# Reading a minibinder interface, one mutant at a time

The target is a bacterial DUF1285 domain-containing protein, possibly just one domain of it.

Target sequence: MLAQIETREANSTARQPWNPAHCGDVDIRIASDGTWYHEGRPFQREQLVKLFASVLRREADGHYYLLTPAEKMRIQVDDAPFVAVQLEQIPEPEPSLLFTTNLGEQVVADADHPIRVEFDPATGEPRPYIHFRDNLDALINRSVYLELVELGELFEQHGRRHLGVTSQGVRFDLGCIDE

Starting design: MRIIRFLLKFQYTEDIEEALKELEEEYKKFVERSDKLLEDIDEDEDDEGKREYLTYYRETITSFFEYAIEFFKEQ

Here is the predicted structure of the unmutated complex.
């Protein structure tokens, strides 16, 4: 299971860097809930969404692109391009947390795919993410985040109590609970 | 070649088999055009870099078409 997941992840991100002759913009937007829009209307074909997601890259400039051998086209992403909608605990050979995205891709939280929680500076609300591949993240939806909290164990950091989860031997900080 | 614009057309195609046929036709057209370009390349030493680039470009585009076709076949 874990080896198969790692193989699939490598295949989806292992493409040669393409140097397409055409660069531009295309009116595609990924909303915070994971819905893809073209010209303001939701995509109607899941196969096309999955195909475009498979060639999605985030470049060093912080922008998101669909990258093909012929084109590199900038798109808009409101928050994260994926949403983690399912969490599974894998007890063996090493206890792990397996996330599944809204498009059916999977990732195991580990040192290369960390969980991180940012907090909205205006509201204080948690904005949890898991690093998926390259510079692409998945926003962890509310129900999965609550599952993480239920799995959490207390630890101390800088004199404060924090909630943490462990996967692949790595502890991920979900935040301070003394606030 | 405007692969992304071409693929976006399939949002509005009601018949998936028709969409696959159109994609396969574009793949065939690309293969034919690339074969002609490769036949026209001079075999001089100065043209070897062009041949390597065009061969690589053809292989990557072809692989992408095959990859895209598989996404539509999964449904």
């Amino acid at each position: 299971m874990l080896a198969q997941i790692e193989t699939r992840e490598a295949n989806s991100t292992a493409r040669q860097p393409w140097n397409p002759a055409h660069c531009g913009d295309v009116d595609i937007r990924i909303a915070s809930d994971g819905t893809w829009y073209h010209e303001g209307r939701p995509f109607q074909r899941e196969q096309l969404v999955k195909l475009f997601a498979s060639v999605l890259r985030r470049e060093a400039d912080g922008h998101y692109y669909l990258l093909t051998p012929a084109e590199k086209m900038r798109i808009q992403v409101d928050d994260a391009p994926f949403v983690a909608v399912q969490l599974e605990q894998i007890p063996e050979p090493e206890p792990s947390l397996l996330f599944t995205t809204n498009l059916g891709e999977q990732v195991v939280a580990d040192a290369d795919h960390p969980i991180r929680v940012e907090f909205d500076p205006a509201t204080g609300e948690p904005r949890p993410y898991i690093h998926f591949r390259d510079n692409l993240d998945a926003l962890i939806n509310r129900s999965v985040y609550l599952e993480l909290v239920e799995l959490g164990e207390l630890f101390e950091q800088h004199g404060r109590r924090h909630l943490g989860v462990t996967s692949q031997g790595v502890r991920f900080d979900l935040g301070c609970i003394d606030e | 070649m405007r692969i992304i614009r071409f693929l976006l057309k399939f949002q509005y195609t009601e018949d998936i088999e028709e969409a696959l046929k159109e994609l396969e036709e574009e793949y065939k057209k690309f293969v034919e055009r690339s074969d002609k370009l490769l036949e026209d390349i001079d075999e001089d030493e100065d043209d070897e870099g062009k041949r390597e680039y065009l061969t690589y470009y053809r292989e990557t585009i072809t692989s992408f078409f095959e990859y895209a076709i598989e996404f539509f076949k999964e449904q």

The starting design is a 75-residue minibinder that meets the target mainly through helices 1 and 3. On helix 1, I4, L7 and L8 cover a hydrophobic patch that includes target F43, L51 and F52. On helix 3, F64, Y67 and F71 gather around target L51, while the turn after helix 1 lies beside target R45.

Every structure and effect here comes from computer prediction, and none has been confirmed by experiment. Each mutant is made from the running best and replaces it only if favored. Residues belong to the binder unless marked as the target's.

## Mutant 1: T60D

T60, on helix 3, rests against target W18 and P69. What does a negative charge do here?

Prediction: The calculation favors T60D, which becomes the running best. D60 keeps both contacts and forms a salt bridge with target R8, a likely source of the gain.

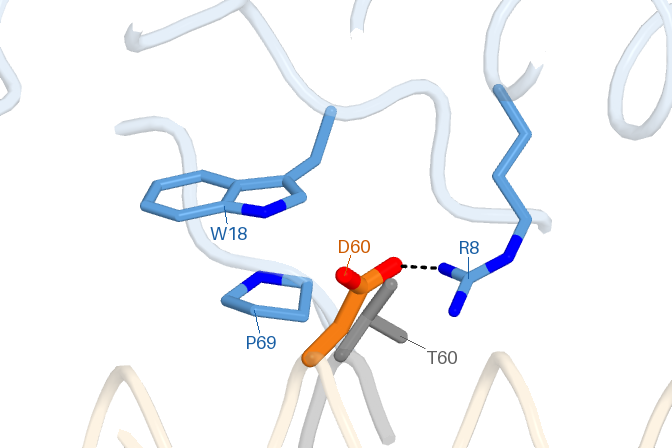
T60D beside target R8, W18 and P69, with the old side chain gray, the new one orange and target residues blue. Dashes in these pictures mark polar contacts in a single prediction; the description keeps to bonds found in a majority of the models.

## Mutant 2: R5I, L7F, F64M

On helix 1, R5 grazes target D25 and E71, and L7 lies against target L51 and F52. F64 contacts target W18, T68 and P69. How does the interface take these hydrophobic replacements?

Prediction: Predicted affinity falls sharply. The binder shifts, and although F7 keeps the leucine's partners, M64 trades the ring's contacts for target L51. Shape may matter as much as hydrophobicity, but no single mutation can be blamed.

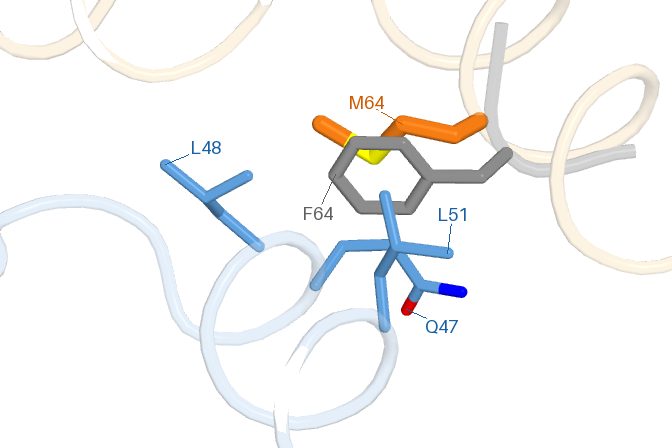
F64M near target Q47, L48 and L51, with the old binder overlaid on the new pose.

## Mutant 3: L7R

L7 sits against the nonpolar side chains of target L51 and F52. How does arginine compare?

Prediction: L7R is strongly disfavored by the calculation, and the binder has no reliable placement. Burying a charge against leucine and phenylalanine probably costs hydration without offering anything in return.

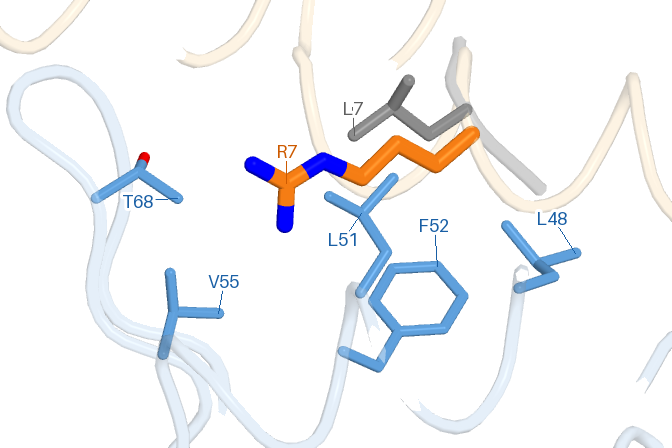
L7R with target L48, L51, F52, V55 and T68.

## Mutant 4: Q11D, Y56N, F72L

Q11, late in helix 1, touches target F43. On helix 3, Y56 leans on target R8, and F72 brushes target R45 and L48. What happens when all three shrink?

Prediction: This is a better predicted binder, and all three mutations carry forward. D11 hydrogen-bonds to the backbone of target Q44 and R45 and lies against target F43, Q44 and L48. L72 settles onto target L48, while N56 has no lasting contact. A short carboxylate suits backbone NH groups, so D11 may help, though the credit cannot be divided.

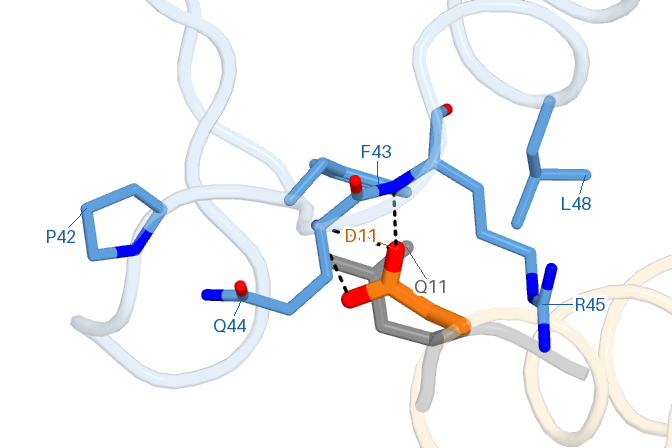
Q11D beside target P42, F43, Q44, R45 and L48.

## Mutant 5: E70D

E70, on helix 3, has no regular partner on the target. Does its length matter?

Prediction: E70D is predicted to be neutral and is not kept. D70 also stays clear of the target, with the same charge.

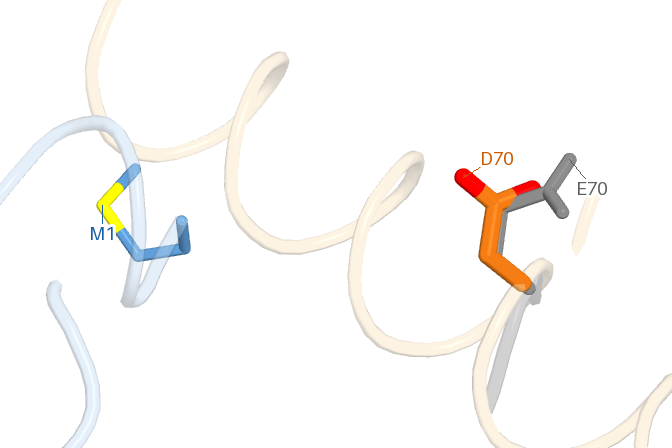
E70D with target M1.

## Mutant 6: E74R

E74, near the end of helix 3, only skims target Q47. What does reversing its charge do?

Prediction: Predicted affinity holds steady, so E74 stays. R74 finds no lasting partner. The salt bridge from D60 to target R8 disappears, suggesting that this design can manage without it.

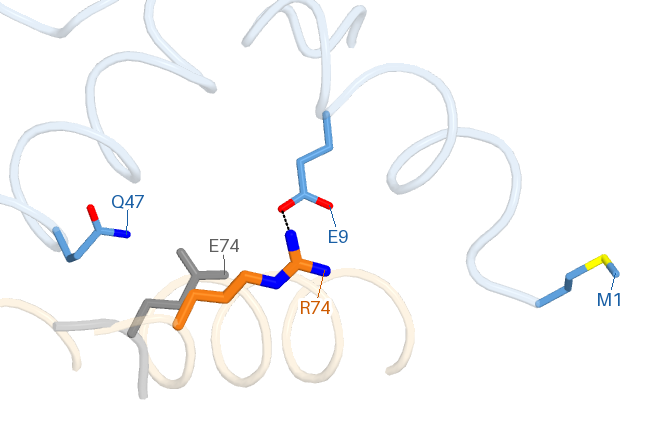
E74R with target M1, E9 and Q47.

## Mutant 7: L7V, D11Q, E14N

L7 spans target L51 and F52, D11 bonds to the backbone of target Q44 and R45, and E14, in the following loop, grazes target R45. How do a smaller hydrophobe and two amides fare?

Prediction: The mutant is a much poorer predicted binder. V7 no longer reaches target L51, Q11 swaps the backbone bonds for a hydrogen bond to target H38, and N14 changes little. Either the thinner packing or the lost backbone bonds could be responsible.

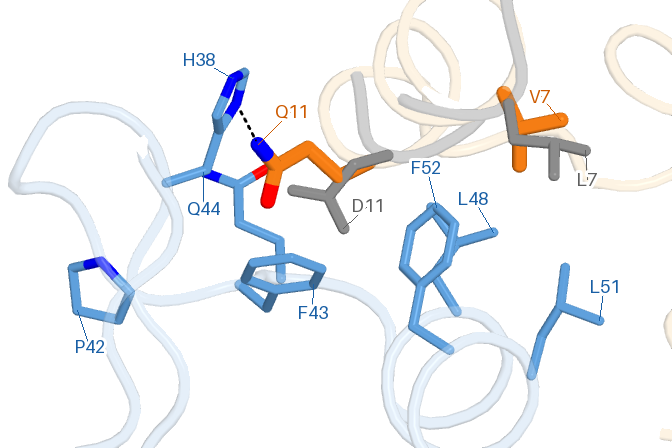
D11Q and L7V with target H38, P42, F43, Q44, L48, L51 and F52.

## Mutant 8: I16T, I61V

I16, on helix 2, just reaches target R45, and I61, on helix 3, rests on target P69 and A70. What comes of replacing both isoleucines?

Prediction: The pair is predicted to strengthen binding and joins the running best. T16 hydrogen-bonds to target R45, which also gains packing from F10 and a bond to the E14 backbone. V61 only brushes target P69, F64 picks up target W18, and the D60 salt bridge goes. Better polar pairing around the arginine is a plausible cause, though neither mutation is tested alone.

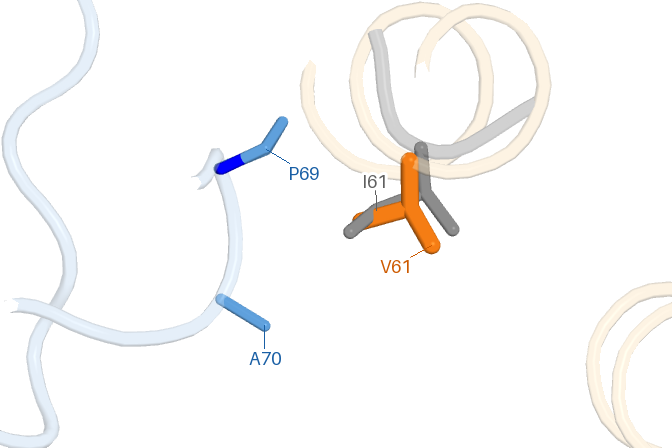
I61V beside target P69 and A70.

## Mutant 9: F10Y, Y57D

F10, on helix 1, meets target R45 through packing and a backbone hydrogen bond. Y57, on helix 3, touches target A70. What follows from adding a hydroxyl to one and making the other acidic?

Prediction: The calculation finds little difference, and neither mutation is kept. Y10 preserves both interactions, while D57 loses touch with the target. D60 now meets target A70, which may compensate.

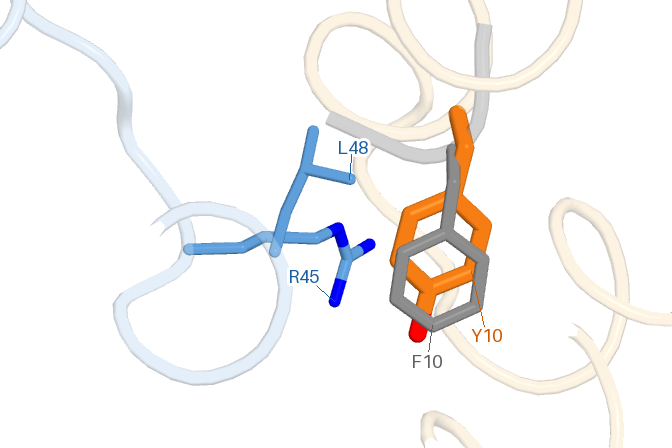
F10Y beside target R45 and L48.

## Mutant 10: I41L, D42S, G49K

I41 and D42, on helix 2, and G49, on helix 3, make no sustained target contact. Do changes here reach the interface?

Prediction: The set is predicted to be neutral and is left behind. The new residues also stay off the target, which probably explains the indifference.

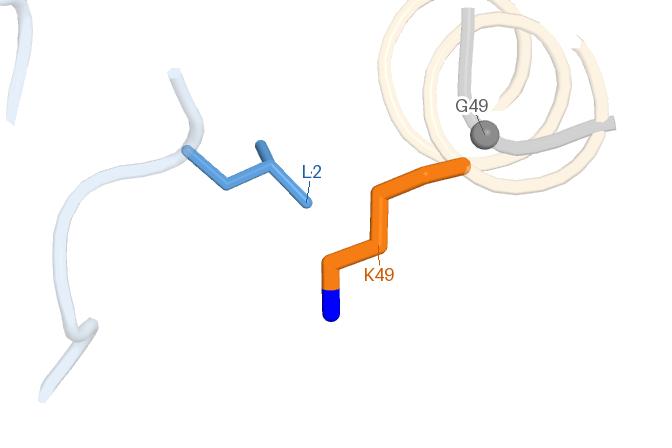
G49K with target L2.

## Mutant 11: I3N, T16W, F71S

I3, on helix 1, touches target A70, and T16 bonds to target R45. F71 lies across target Q47, K50 and L51. What happens when polarity and bulk are redistributed?

Prediction: The combination is predicted to weaken binding greatly. N3 gains a hydrogen bond to target T68, but S71 merely grazes target Q47. W16 leans on target R45 without a hydrogen bond, and the F10 and E14 backbones lose theirs. Both the missing ring and the disrupted bonding probably contribute.

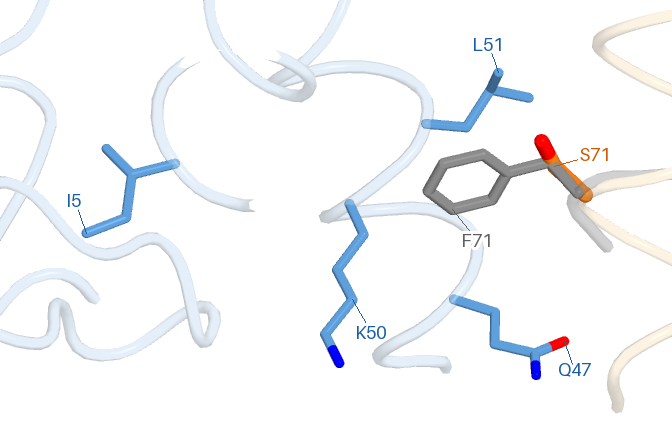
F71S with target I5, Q47, K50 and L51.

## Mutant 12: T13A

T13, in the loop after helix 1, hydrogen-bonds to target R45 through its backbone. What does its side chain contribute?

Prediction: Predicted affinity is essentially unchanged, and T13 stays. A13 makes the same bond, as expected for a main-chain interaction. The neighboring bond from E14 lapses at no evident cost.

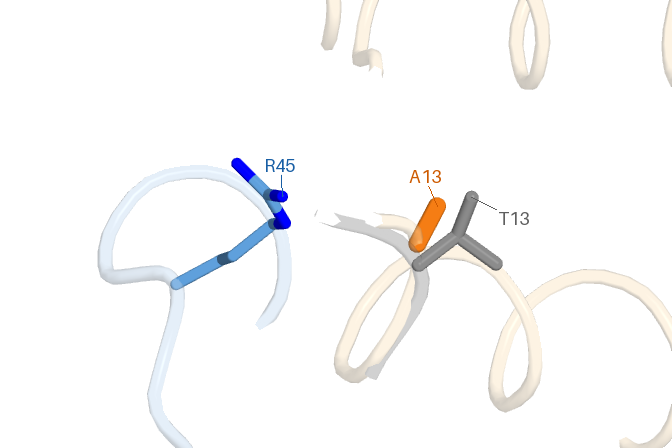
T13A beside target R45.

## Mutant 13: R2K, E14R, Y57W

R2, near the N-terminus, rests on target H22. The E14 backbone bonds to target R45, and Y57 touches target A70. How do lysine, arginine and tryptophan compare?

Prediction: The calculation strongly disfavors this mutant. K2 only skims target H22 and E71, R14 loses the backbone bond, and W57 has no lasting contact. Mutants 9 and 12 tolerate similar losses at 57 and 14, so weaker packing at 2 or repulsion between R14 and target R45 may matter more.

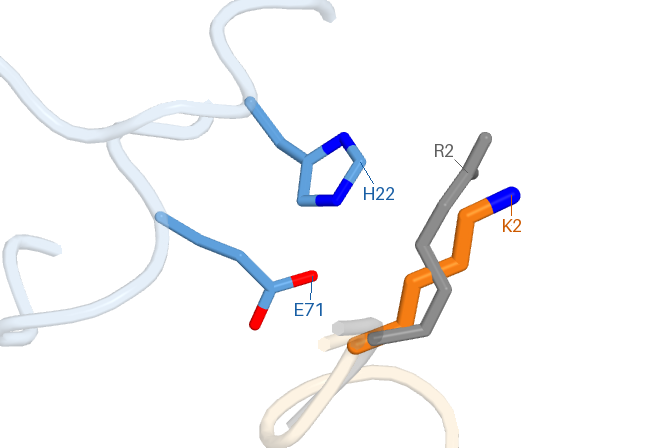
R2K beside target H22 and E71.

## Mutant 14: A19Y

A19, on helix 2, sits off the interface. What does a large ring do here?

Prediction: A19Y leaves predicted affinity about where it was and is not adopted. Y19 finds no steady partner either, so its extra surface apparently goes unused.

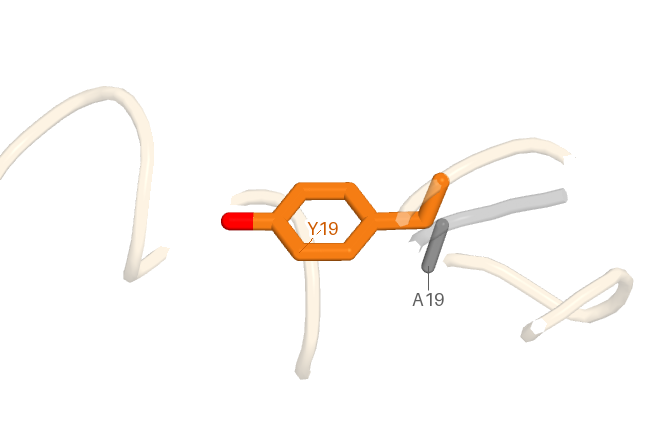
A19Y, with no target residue close enough to draw.

## Mutant 15: M1R, E70I

M1 lies against target A70, while E70 has no regular target contact. What comes of adding a charge at one site and removing one at the other?

Prediction: The pair is predicted to be highly deleterious. R1 only brushes target A70 and E71, I70 stays off the target, and F64 loses target W18. These small contact changes do not readily explain so large a drop.

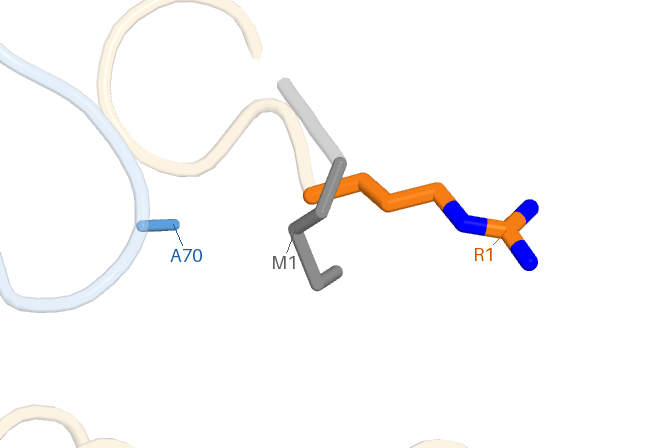
M1R beside target A70.

## Mutant 16: L72I

L72 nestles against target Q47, L48 and L51. Does its isomer behave the same way?

Prediction: Predicted affinity falls steeply. I72 makes no sustained contact, and D60 and F64 both lose target W18. Isoleucine branches closer to the backbone, which may spoil the fit and unsettle helix 3.

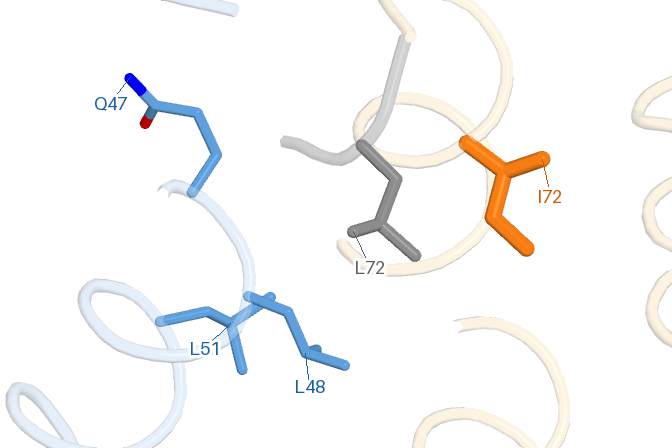
L72I with target Q47, L48 and L51.

## Mutant 17: Y67R, Q75I

Y67 covers target L51 and hydrogen-bonds to target S54. The C-terminal Q75 lies against target Q47 and hydrogen-bonds to it. How do arginine and isoleucine serve in their places?

Prediction: This is a poorer predicted binder. The pose changes, with R67 keeping the bond to target S54 but leaving target L51, as does L7. I75 moves onto target R45. Lost leucine packing and the missing amide could both contribute.

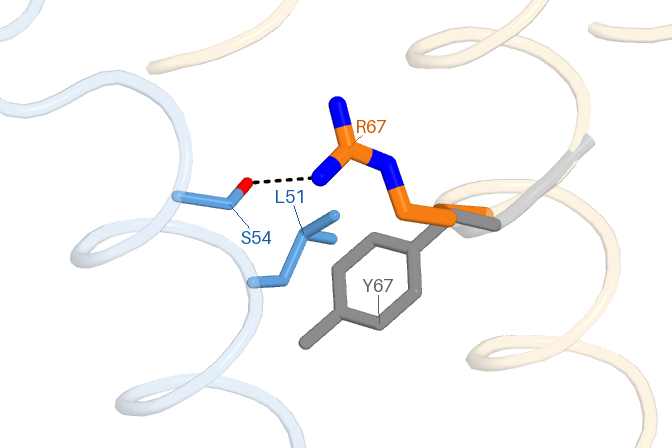
Y67R near target L51 and S54, with the old binder overlaid on the new pose.

## Mutant 18: Q75L

Q75 offers target Q47 both packing and a hydrogen bond. What does a purely hydrophobic side chain do here?

Prediction: Q75L is predicted to weaken binding. L75 still touches target Q47 but cannot supply the side-chain hydrogen bond, and L72 loses that same partner. As with isoleucine in mutant 17, the missing amide is a likely factor.

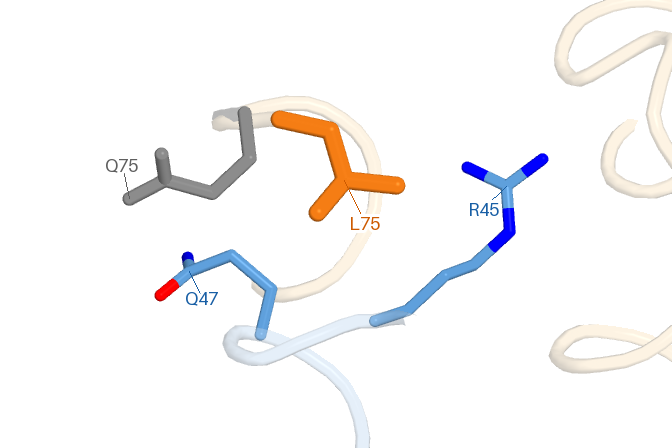
Q75L with target R45 and Q47.

## The overall best design

Mutant 8 is the overall best, carrying Q11D, I16T, Y56N, T60D, I61V and F72L. It is a far better predicted binder than the start, and its interface is modelled with confidence.

Final design: MRIIRFLLKFDYTEDTEEALKELEEEYKKFVERSDKLLEDIDEDEDDEGKREYLTNYREDVTSFFEYAIEFLKEQ

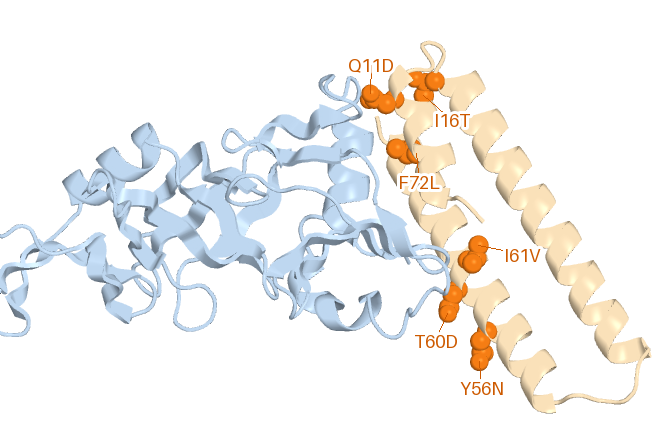
The final complex, with the target pale blue, the binder pale orange and side chains that differ from the start as orange spheres.

## What this target wants

The predictions favor well-fitted hydrophobic side chains over target F43, L48, L51 and F52. Single mutations support leucine over arginine at 7 and over isoleucine at 72. I4 and L8 add packing but are never varied. Aromatic rings at 64, 67 and 71 appear useful, although they are only changed in combination.

Around that patch, the predictions favor polar partners: aspartate at 11 for the backbone of target Q44 and R45, threonine at 16 for target R45, and glutamine at 75 for target Q47. The first two rest on combined mutations. Aspartate is also favored at 60, though its salt bridge does not persist.

Positions 13, 19 and 74 tolerate the substitutions tried. The calculations argue against putting charge in the hydrophobic patch, replacing the terminal amide with a hydrophobe, or assuming that similar side chains are interchangeable where the packing is close.